# Exploring a nanobody interface with a Cytophagales ferredoxin

Target, a (2Fe-2S) ferredoxin from Cytophagales: MKHFSRSPECVFYVCCGSKCKKLGGKHLYKQMKGEVKHRHLKRHAQVIKTGCTDRCKMGPIVAVMPRNEWLLQVTEEMAVGLIHEYSKK

Starting nanobody: EVQLVESGGGLVQPGGSLTLSCAASGFTVSSTTMAWYRQAPGKKRELVAFITRSGTKSYMDSVKGRFTISRDNAKNSVYLQMNSLRAEDTAVYYCAAMDLERGRWSWGQGTLVTVSS

Predicted starting complex, target first:
Amino acid sequence: MKHFSRSPECVFYVCCGSKCKKLGGKHLYKQMKGEVKHRHLKRHAQVIKTGCTDRCKMGPIVAVMPRNEWLLQVTEEMAVGLIHEYSKK
Amino acid sequence: EVQLVESGGGLVQPGGSLTLSCAASGFTVSSTTMAWYRQAPGKKRELVAFITRSGTKSYMDSVKGRFTISRDNAKNSVYLQMNSLRAEDTAVYYCAAMDLERGRWSWGQGTLVTVSS
Repeated sequence: MKHFSRSPECVFYVCCGSKCKKLGGKHLYKQMKGEVKHRHLKRHAQVIKTGCTDRCKMGPIVAVMPRNEWLLQVTEEMAVGLIHEYSKK
Repeated sequence: EVQLVESGGGLVQPGGSLTLSCAASGFTVSSTTMAWYRQAPGKKRELVAFITRSGTKSYMDSVKGRFTISRDNAKNSVYLQMNSLRAEDTAVYYCAAMDLERGRWSWGQGTLVTVSS
């Protein structure tokens, strides 16, 4: 039996629900996608928008899978650091 | 409740080293993201380094290779080892903990690091 999947090593879920958007979630999402593309990390990481996570007041919110890391008030600098460190082997 | 107490700041010559300590109480340092921030006079507070619950570490570009964040779960403490210090590293350094229950960061009072002469 042989399974081939080019699944990324990690997935970053960024909350872009209406409240999170007001706190910069959509901007953060765009920055994170750009960073992945710019550093040629698409084989290692994927950035996905999500809707409201019930924690939108604490935005911007990022969840990192499969490690199940939940991060609040994520700054651009923190997001870049997450992408670099979680995307490396 | 949640308290963070930094120590280890002081005056040091360029090229020198310091170890900052952050003793935490009211929560376990391994349960959440811990970070060091710094604020130089007239500047905004900036992220220096963080360590996640799972142990992933990250650093701002200007300190990579010079600073190391670590934690000691037995002592419920977080450290910042600072080597090859430069004048631009002069700032008040703050320990911070991500408080998921309250939806905010909790902050220490800060410790002053001066790199001069």

The site spans a target strand carrying Asn68 to Leu71, neighbouring loops that include Leu72 and Gln73, and a helix running through Glu77 to Tyr86. Residues are numbered sequentially along each chain, not by an antibody scheme. All structures and binding changes here are computational predictions, not laboratory measurements.

Each mutant is made from, and compared with, the current lead, initially the starting nanobody.

## 1. G103R

What does arginine do in place of Gly103 in CDR3?

Result: It is expected to hurt. Gly103 only grazes target Met58, Leu72 and Gln73, and the mutant cannot be placed reliably. A long, charged side chain may not fit there.

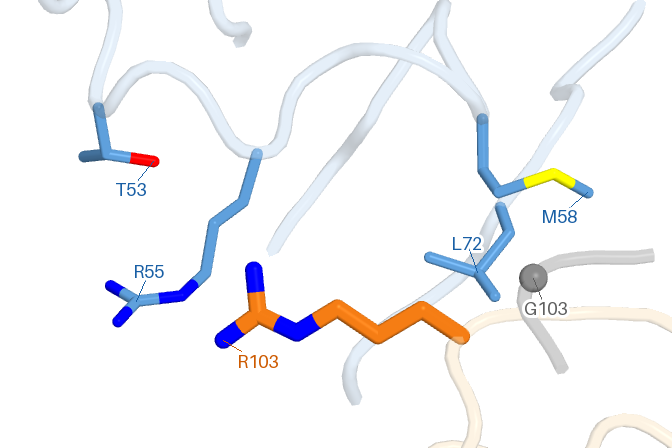
G103R near target Thr53, Arg55, Met58 and Leu72, with the old residue gray, the new orange and the target's blue. Only one of the repeated predictions is pictured each time, with dashes for its possible hydrogen bonds; only those that persist from model to model count as bonds in the text.

## 2. S58G

How does removing the side chain of CDR2's Ser58 play out?

Result: Computed binding goes down. Ser58 rests against Gly81 of the target helix, and without it the pose is uncertain. Glycine facing glycine probably leaves a gap.

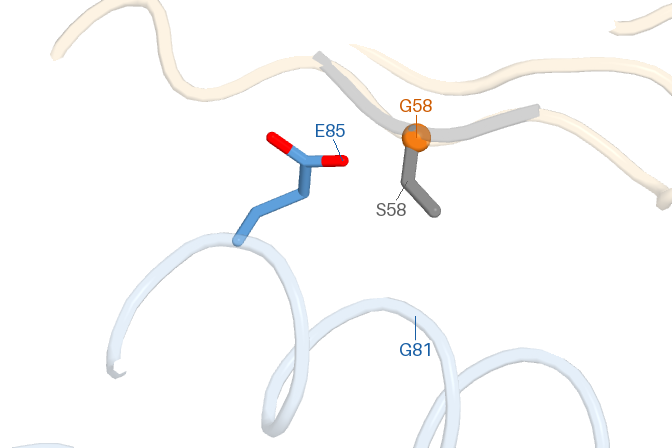
S58G overlaid on the lead's pose, beside target Gly81 and Glu85.

## 3. R53K and T56V

What follows from two conservative substitutions in CDR2?

Result: The mutant ranks about level, so the lead stays. Lys53 keeps the backbone hydrogen bond to target Glu69 but loses arginine's bond to the Asn68 backbone. Val56 meets target Glu85 as well as Tyr86. Binder Thr52 gains contact with target Tyr86, while binder Thr33 leaves target Leu71. Gains and losses may cancel.

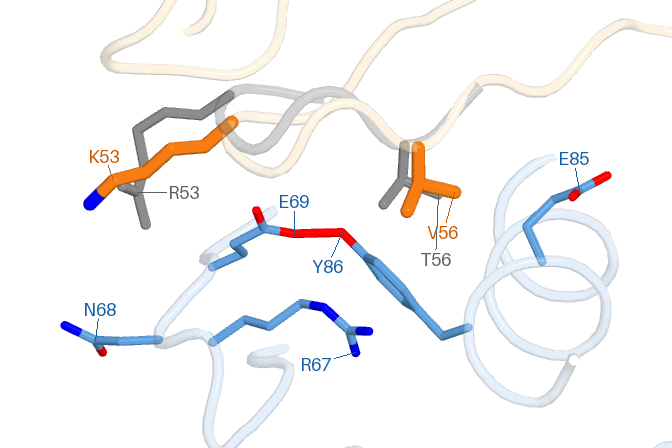
R53K and T56V with target Asn68, Glu69, Glu85 and Tyr86.

## 4. S54D

What happens when CDR2's Ser54 becomes acidic?

Result: Predicted affinity is lower. Ser54 hydrogen-bonds to target Glu69 through both backbone and side chain. The mutant has no dependable pose, plausibly because aspartate repels that glutamate.

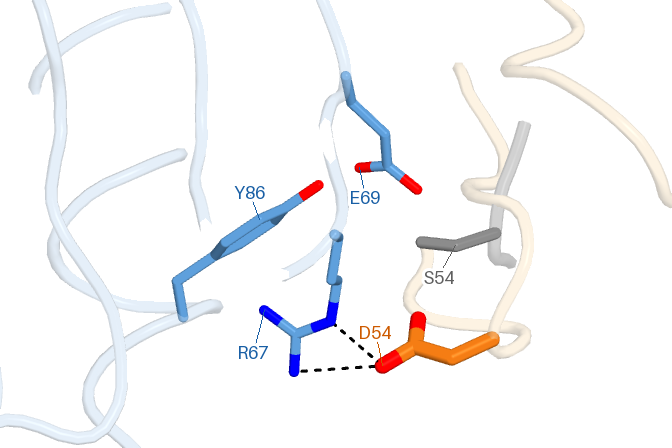
S54D beside target Arg67, Glu69 and Tyr86.

## 5. S58R

How does arginine fare at binder position 58?

Result: It ranks lower. Serine's contact with target Gly81 gives way to an uncertain placement. Arginine may be too large so close to the helix.

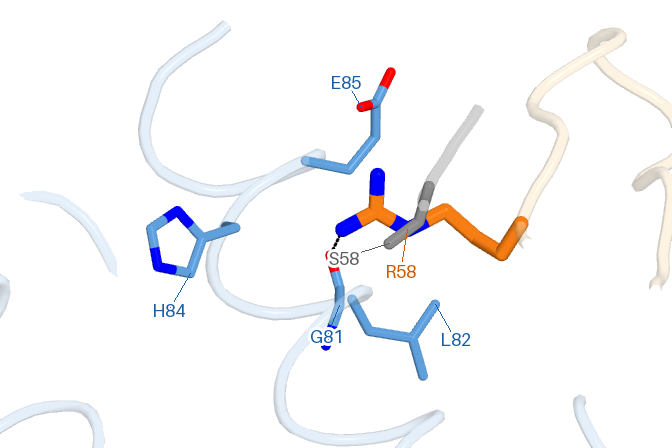
S58R with target Gly81, Leu82, His84 and Glu85.

## 6. S58Q

And uncharged glutamine at the same position?

Result: The modelled interface deteriorates, with no trustworthy pose. Positive charge alone therefore seems not to be the problem opposite target Gly81; length may be.

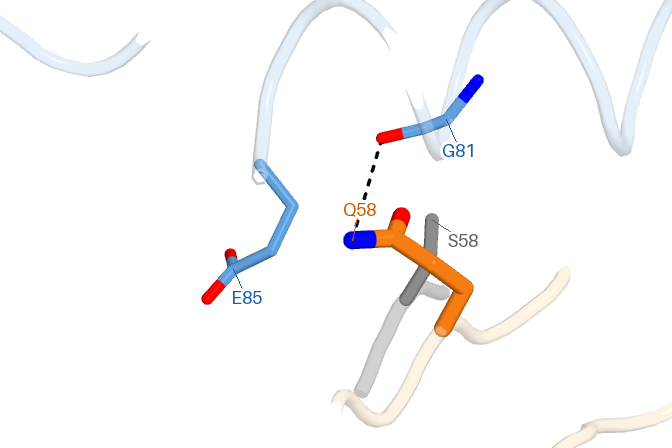
S58Q near target Gly81 and Glu85.

## 7. R53K and M98Q

What if Lys53 is paired with glutamine in CDR3?

Result: Computed binding is essentially unchanged, and neither substitution is kept. Like methionine, Gln98 lies against target Leu71 and Leu72, and it adds hydrogen bonds to the backbone of Trp70 and Leu72. Lys53 again lacks the bond to target Asn68, perhaps offsetting that gain.

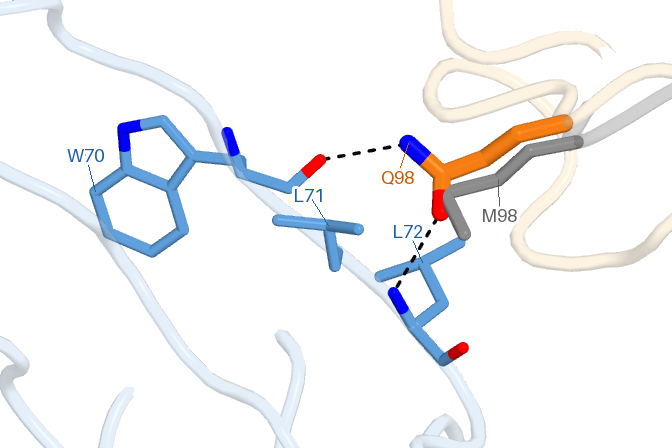
M98Q alongside target Trp70, Leu71 and Leu72.

## 8. R53K, S54W and S58Q

How do these CDR2 substitutions act together?

Result: They are expected to hurt, and no clear binding mode emerges. Trp54 lacks the hydroxyl that bonded to target Glu69, but S58Q was unfavorable alone, so tryptophan cannot be singled out.

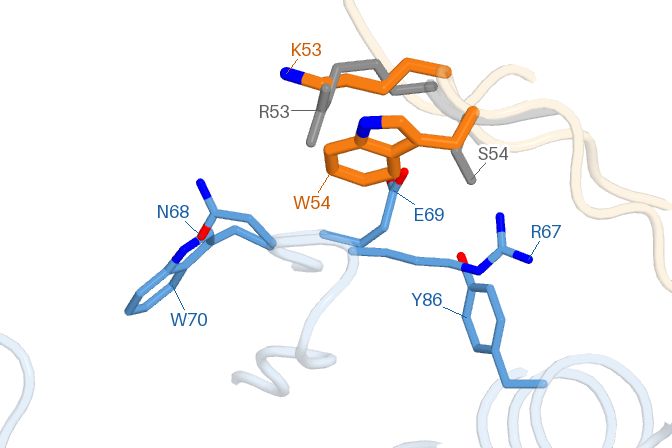
R53K and S54W superimposed on the lead's pose, near target Asn68, Glu69 and Trp70.

## 9. R53Y, T56Y and G103A

What comes of two tyrosines in CDR2 and an alanine in CDR3?

Result: Predicted affinity falls. The rings replace Arg53, which bonds to target Asn68 and Glu69, and Thr56, which touches target Tyr86. They might crowd that region, but the pose is unreliable and Ala103's share is unknown.

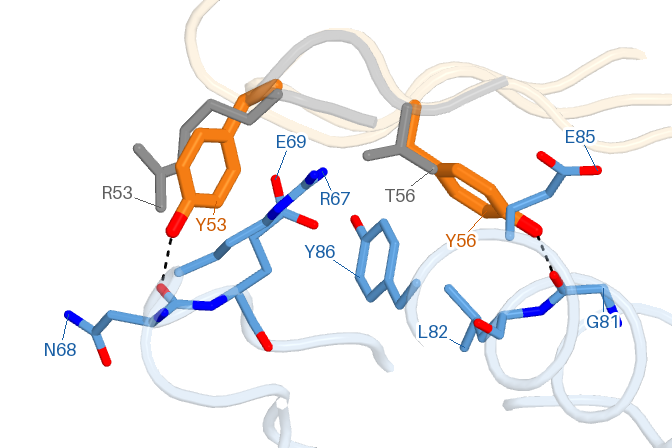
R53Y and T56Y with target Asn68, Glu69, Glu85 and Tyr86.

## 10. S58D and L100Q

What is the effect of aspartate in CDR2 plus glutamine in CDR3?

Result: The mutant ranks lower, and its placement is doubtful. In the lead, Ser58 meets target Gly81 and Leu100 meets target Leu72. More polar side chains may suit these nonpolar spots poorly.

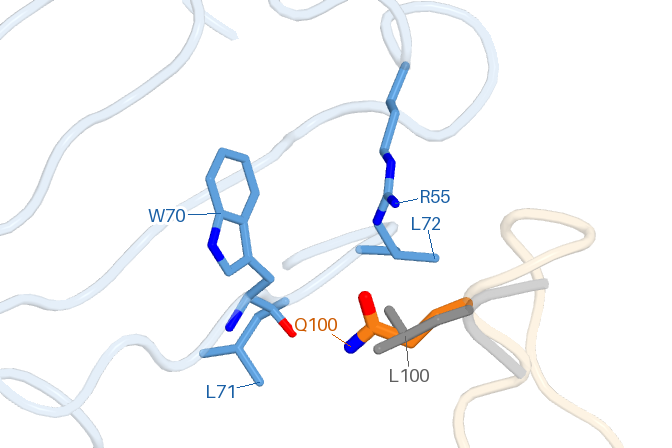
L100Q laid over the lead's pose, near target Arg55, Trp70, Leu71 and Leu72.

## 11. M98R and G103V

How does CDR3 respond to arginine and valine?

Result: Computed binding drops, leaving no credible pose. Arg98 brings charge where methionine lay against target Leu71 and Leu72, and Val103 adds bulk where glycine skimmed the target. Either could be responsible.

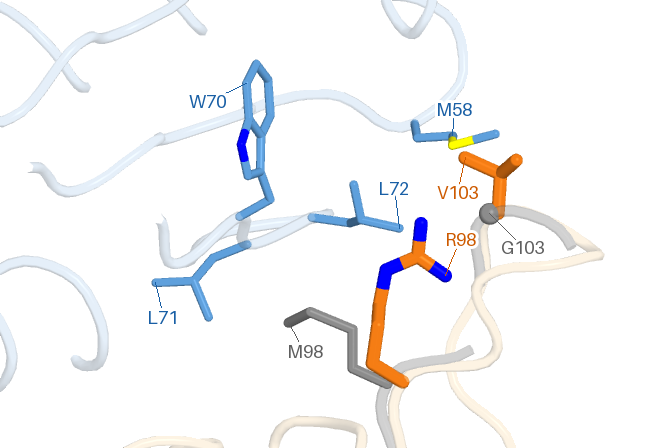
M98R and G103V overlaid on the lead's pose, with target Met58, Trp70, Leu71 and Leu72.

## 12. T56E, R102L and W105H

What about changing Thr56 in CDR2 along with Arg102 and Trp105 in CDR3?

Result: The modelled interface deteriorates and its geometry becomes uncertain. Histidine offers less nonpolar surface than the tryptophan that covered target Gln73 and Met78, and Glu56 may repel target Glu85. Arg102 had only brushed target Met58.

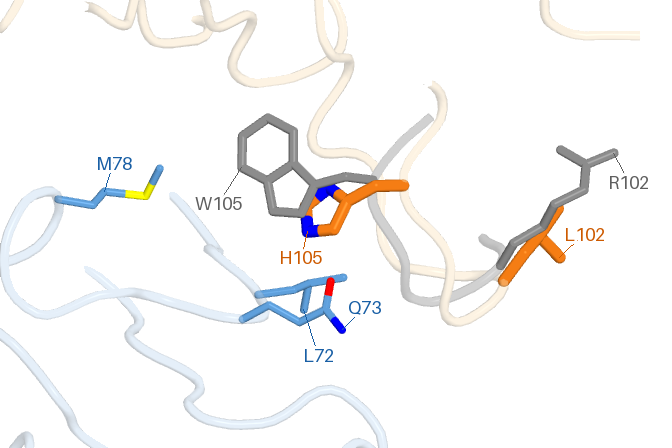
W105H and R102L superimposed on the lead's pose, with target Leu72, Gln73 and Met78.

## 13. L100Y and W105I

What if CDR3 gains an aromatic side chain at 100 and gives one up at 105?

Result: Predicted affinity is much higher, and this becomes the current lead. Where leucine met only target Leu72, Tyr100 also reaches Arg55 and Trp70. The backbones of binder Tyr100 and Glu101 now hydrogen-bond to target Arg55.

Ile105 keeps tryptophan's contact with target Gln73 and trades Met78 for Met58 and Leu72, while binder Met98 picks up target Met78. CDR3 seems to fit the target loops more closely, though neither substitution can be credited alone.

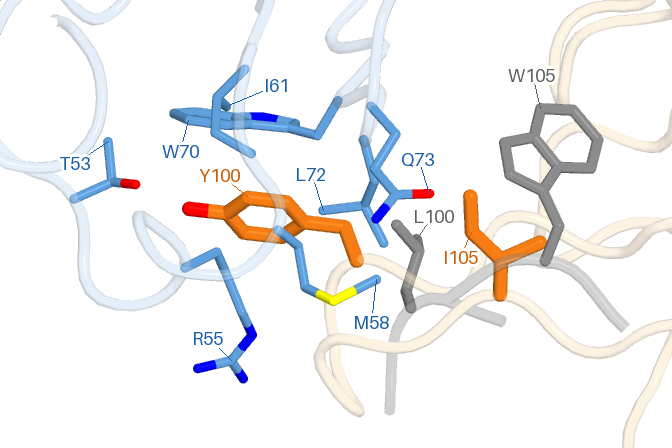
L100Y and W105I among target Arg55, Met58, Trp70, Leu72 and Gln73.

## 14. S58V

How does valine do at binder position 58?

Result: Computed binding goes up, and Val58 joins the lead. It retains serine's contact with target Gly81 and adds Leu82. Binder Phe50 gains contact with target Leu71 as binder Thr33 loses it. A compact, nonpolar side chain appears to suit this helix face, although the other replacements were tested on the starting nanobody.

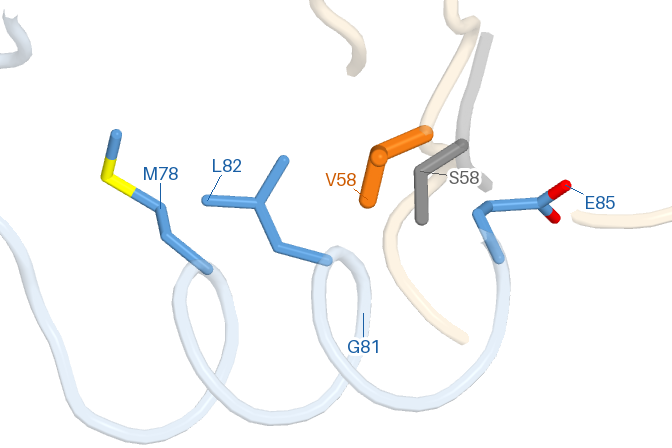
S58V beside target Met78, Gly81, Leu82 and Glu85.

## 15. T52I and K57D

What do isoleucine and a charge reversal do in CDR2?

Result: The mutant ranks lower. Ile52 touches target Leu71 but cannot make threonine's hydrogen bond to target Glu69, a likely cost. Binder position 57 only grazes target Glu85 with either charge. Binder Phe50 and Met98 also lose their packing on target Leu71, and Met98 on Leu72.

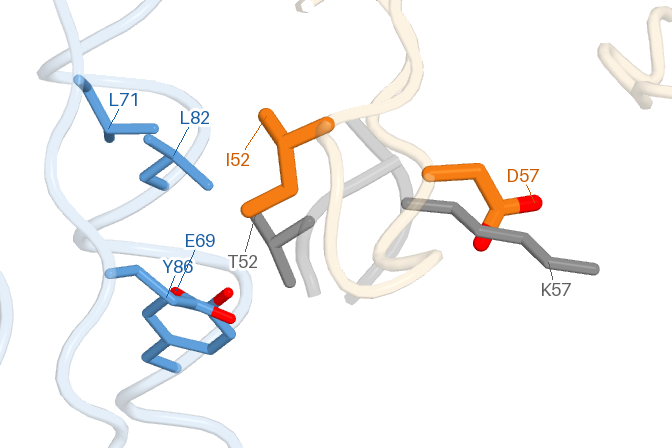
T52I and K57D with target Glu69, Leu71, Leu82 and Tyr86.

## 16. E101W and R102W

How do adjacent tryptophans fare in CDR3?

Result: Predicted affinity is about the same, and the lead is retained. Trp101 preserves the backbone hydrogen bond to target Arg55, which needs no particular side chain. Arg102 scarcely reached that residue, and Trp102 finds no consistent partner.

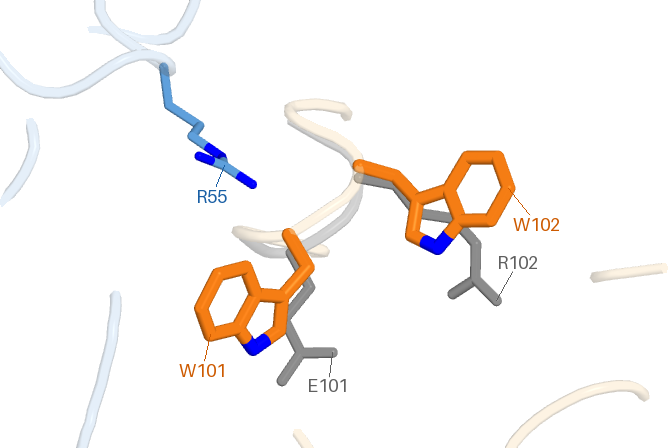
E101W and R102W near target Arg55.

## 17. T33L, M98F and G103A

What happens with leucine in CDR1 plus phenylalanine and alanine in CDR3?

Result: The modelled interface improves, and all three are kept. Leu33 and Ala103 touch the target only lightly, like their predecessors, and Phe98 merely brushes target Leu72 where methionine packed against Leu71 and Leu72. Binder Thr56 gains a hydrogen bond to target Tyr86, but binder Phe50 leaves target Leu71 and binder Tyr100 loses a bond to the backbone of target Thr53. These contacts do not readily explain the gain.

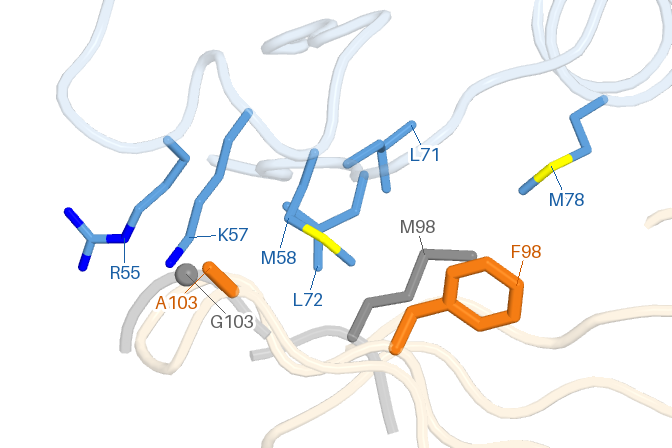
M98F and G103A with target Arg55, Met58, Leu71, Leu72 and Met78.

## What the target wants

The best design is mutant 17, which carries T33L, S58V, M98F, L100Y, G103A and W105I and ranks far higher than the start.

Final nanobody: EVQLVESGGGLVQPGGSLTLSCAASGFTVSSTLMAWYRQAPGKKRELVAFITRSGTKVYMDSVKGRFTISRDNAKNSVYLQMNSLRAEDTAVYYCAAFDYERARISWGQGTLVTVSS

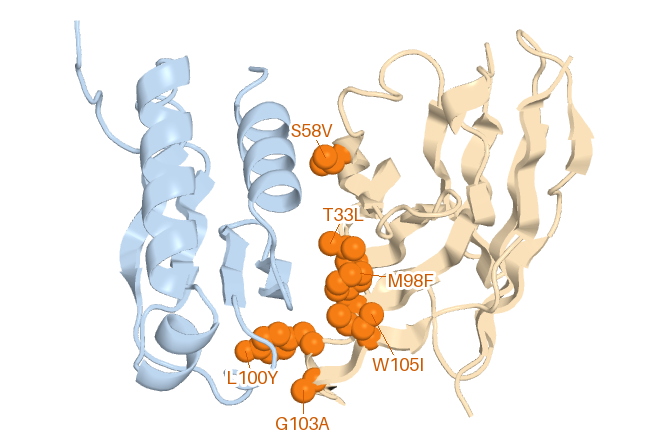
The final complex, with the target pale blue, the binder pale orange and the substituted side chains as orange spheres.

Along the target strand, the predictions favor hydrogen bonding: binder Thr52, Arg53 and Ser54 all engage target Glu69, with Arg53 adding a salt bridge. Along the helix they favor largely nonpolar packing, with binder Phe50 on target Met78 and Leu82, compact Val58 on Gly81 and Leu82, and framework Met60 on Glu77. Binder Thr56 both packs against and bonds to target Tyr86.

In CDR3 they favor aromatic Tyr100, against target Arg55, Ile61, Trp70 and Leu72, together with aliphatic Ile105 against target Met58 and Gln73. Binder Glu101 ends up in a salt bridge with target Arg55, although replacing it was tolerated in the previous lead.

The predictions argue against glycine or long polar side chains at binder position 58, aspartate at 54 and arginine at 103. Aromatic bulk at 101 and 102 brings no expected benefit.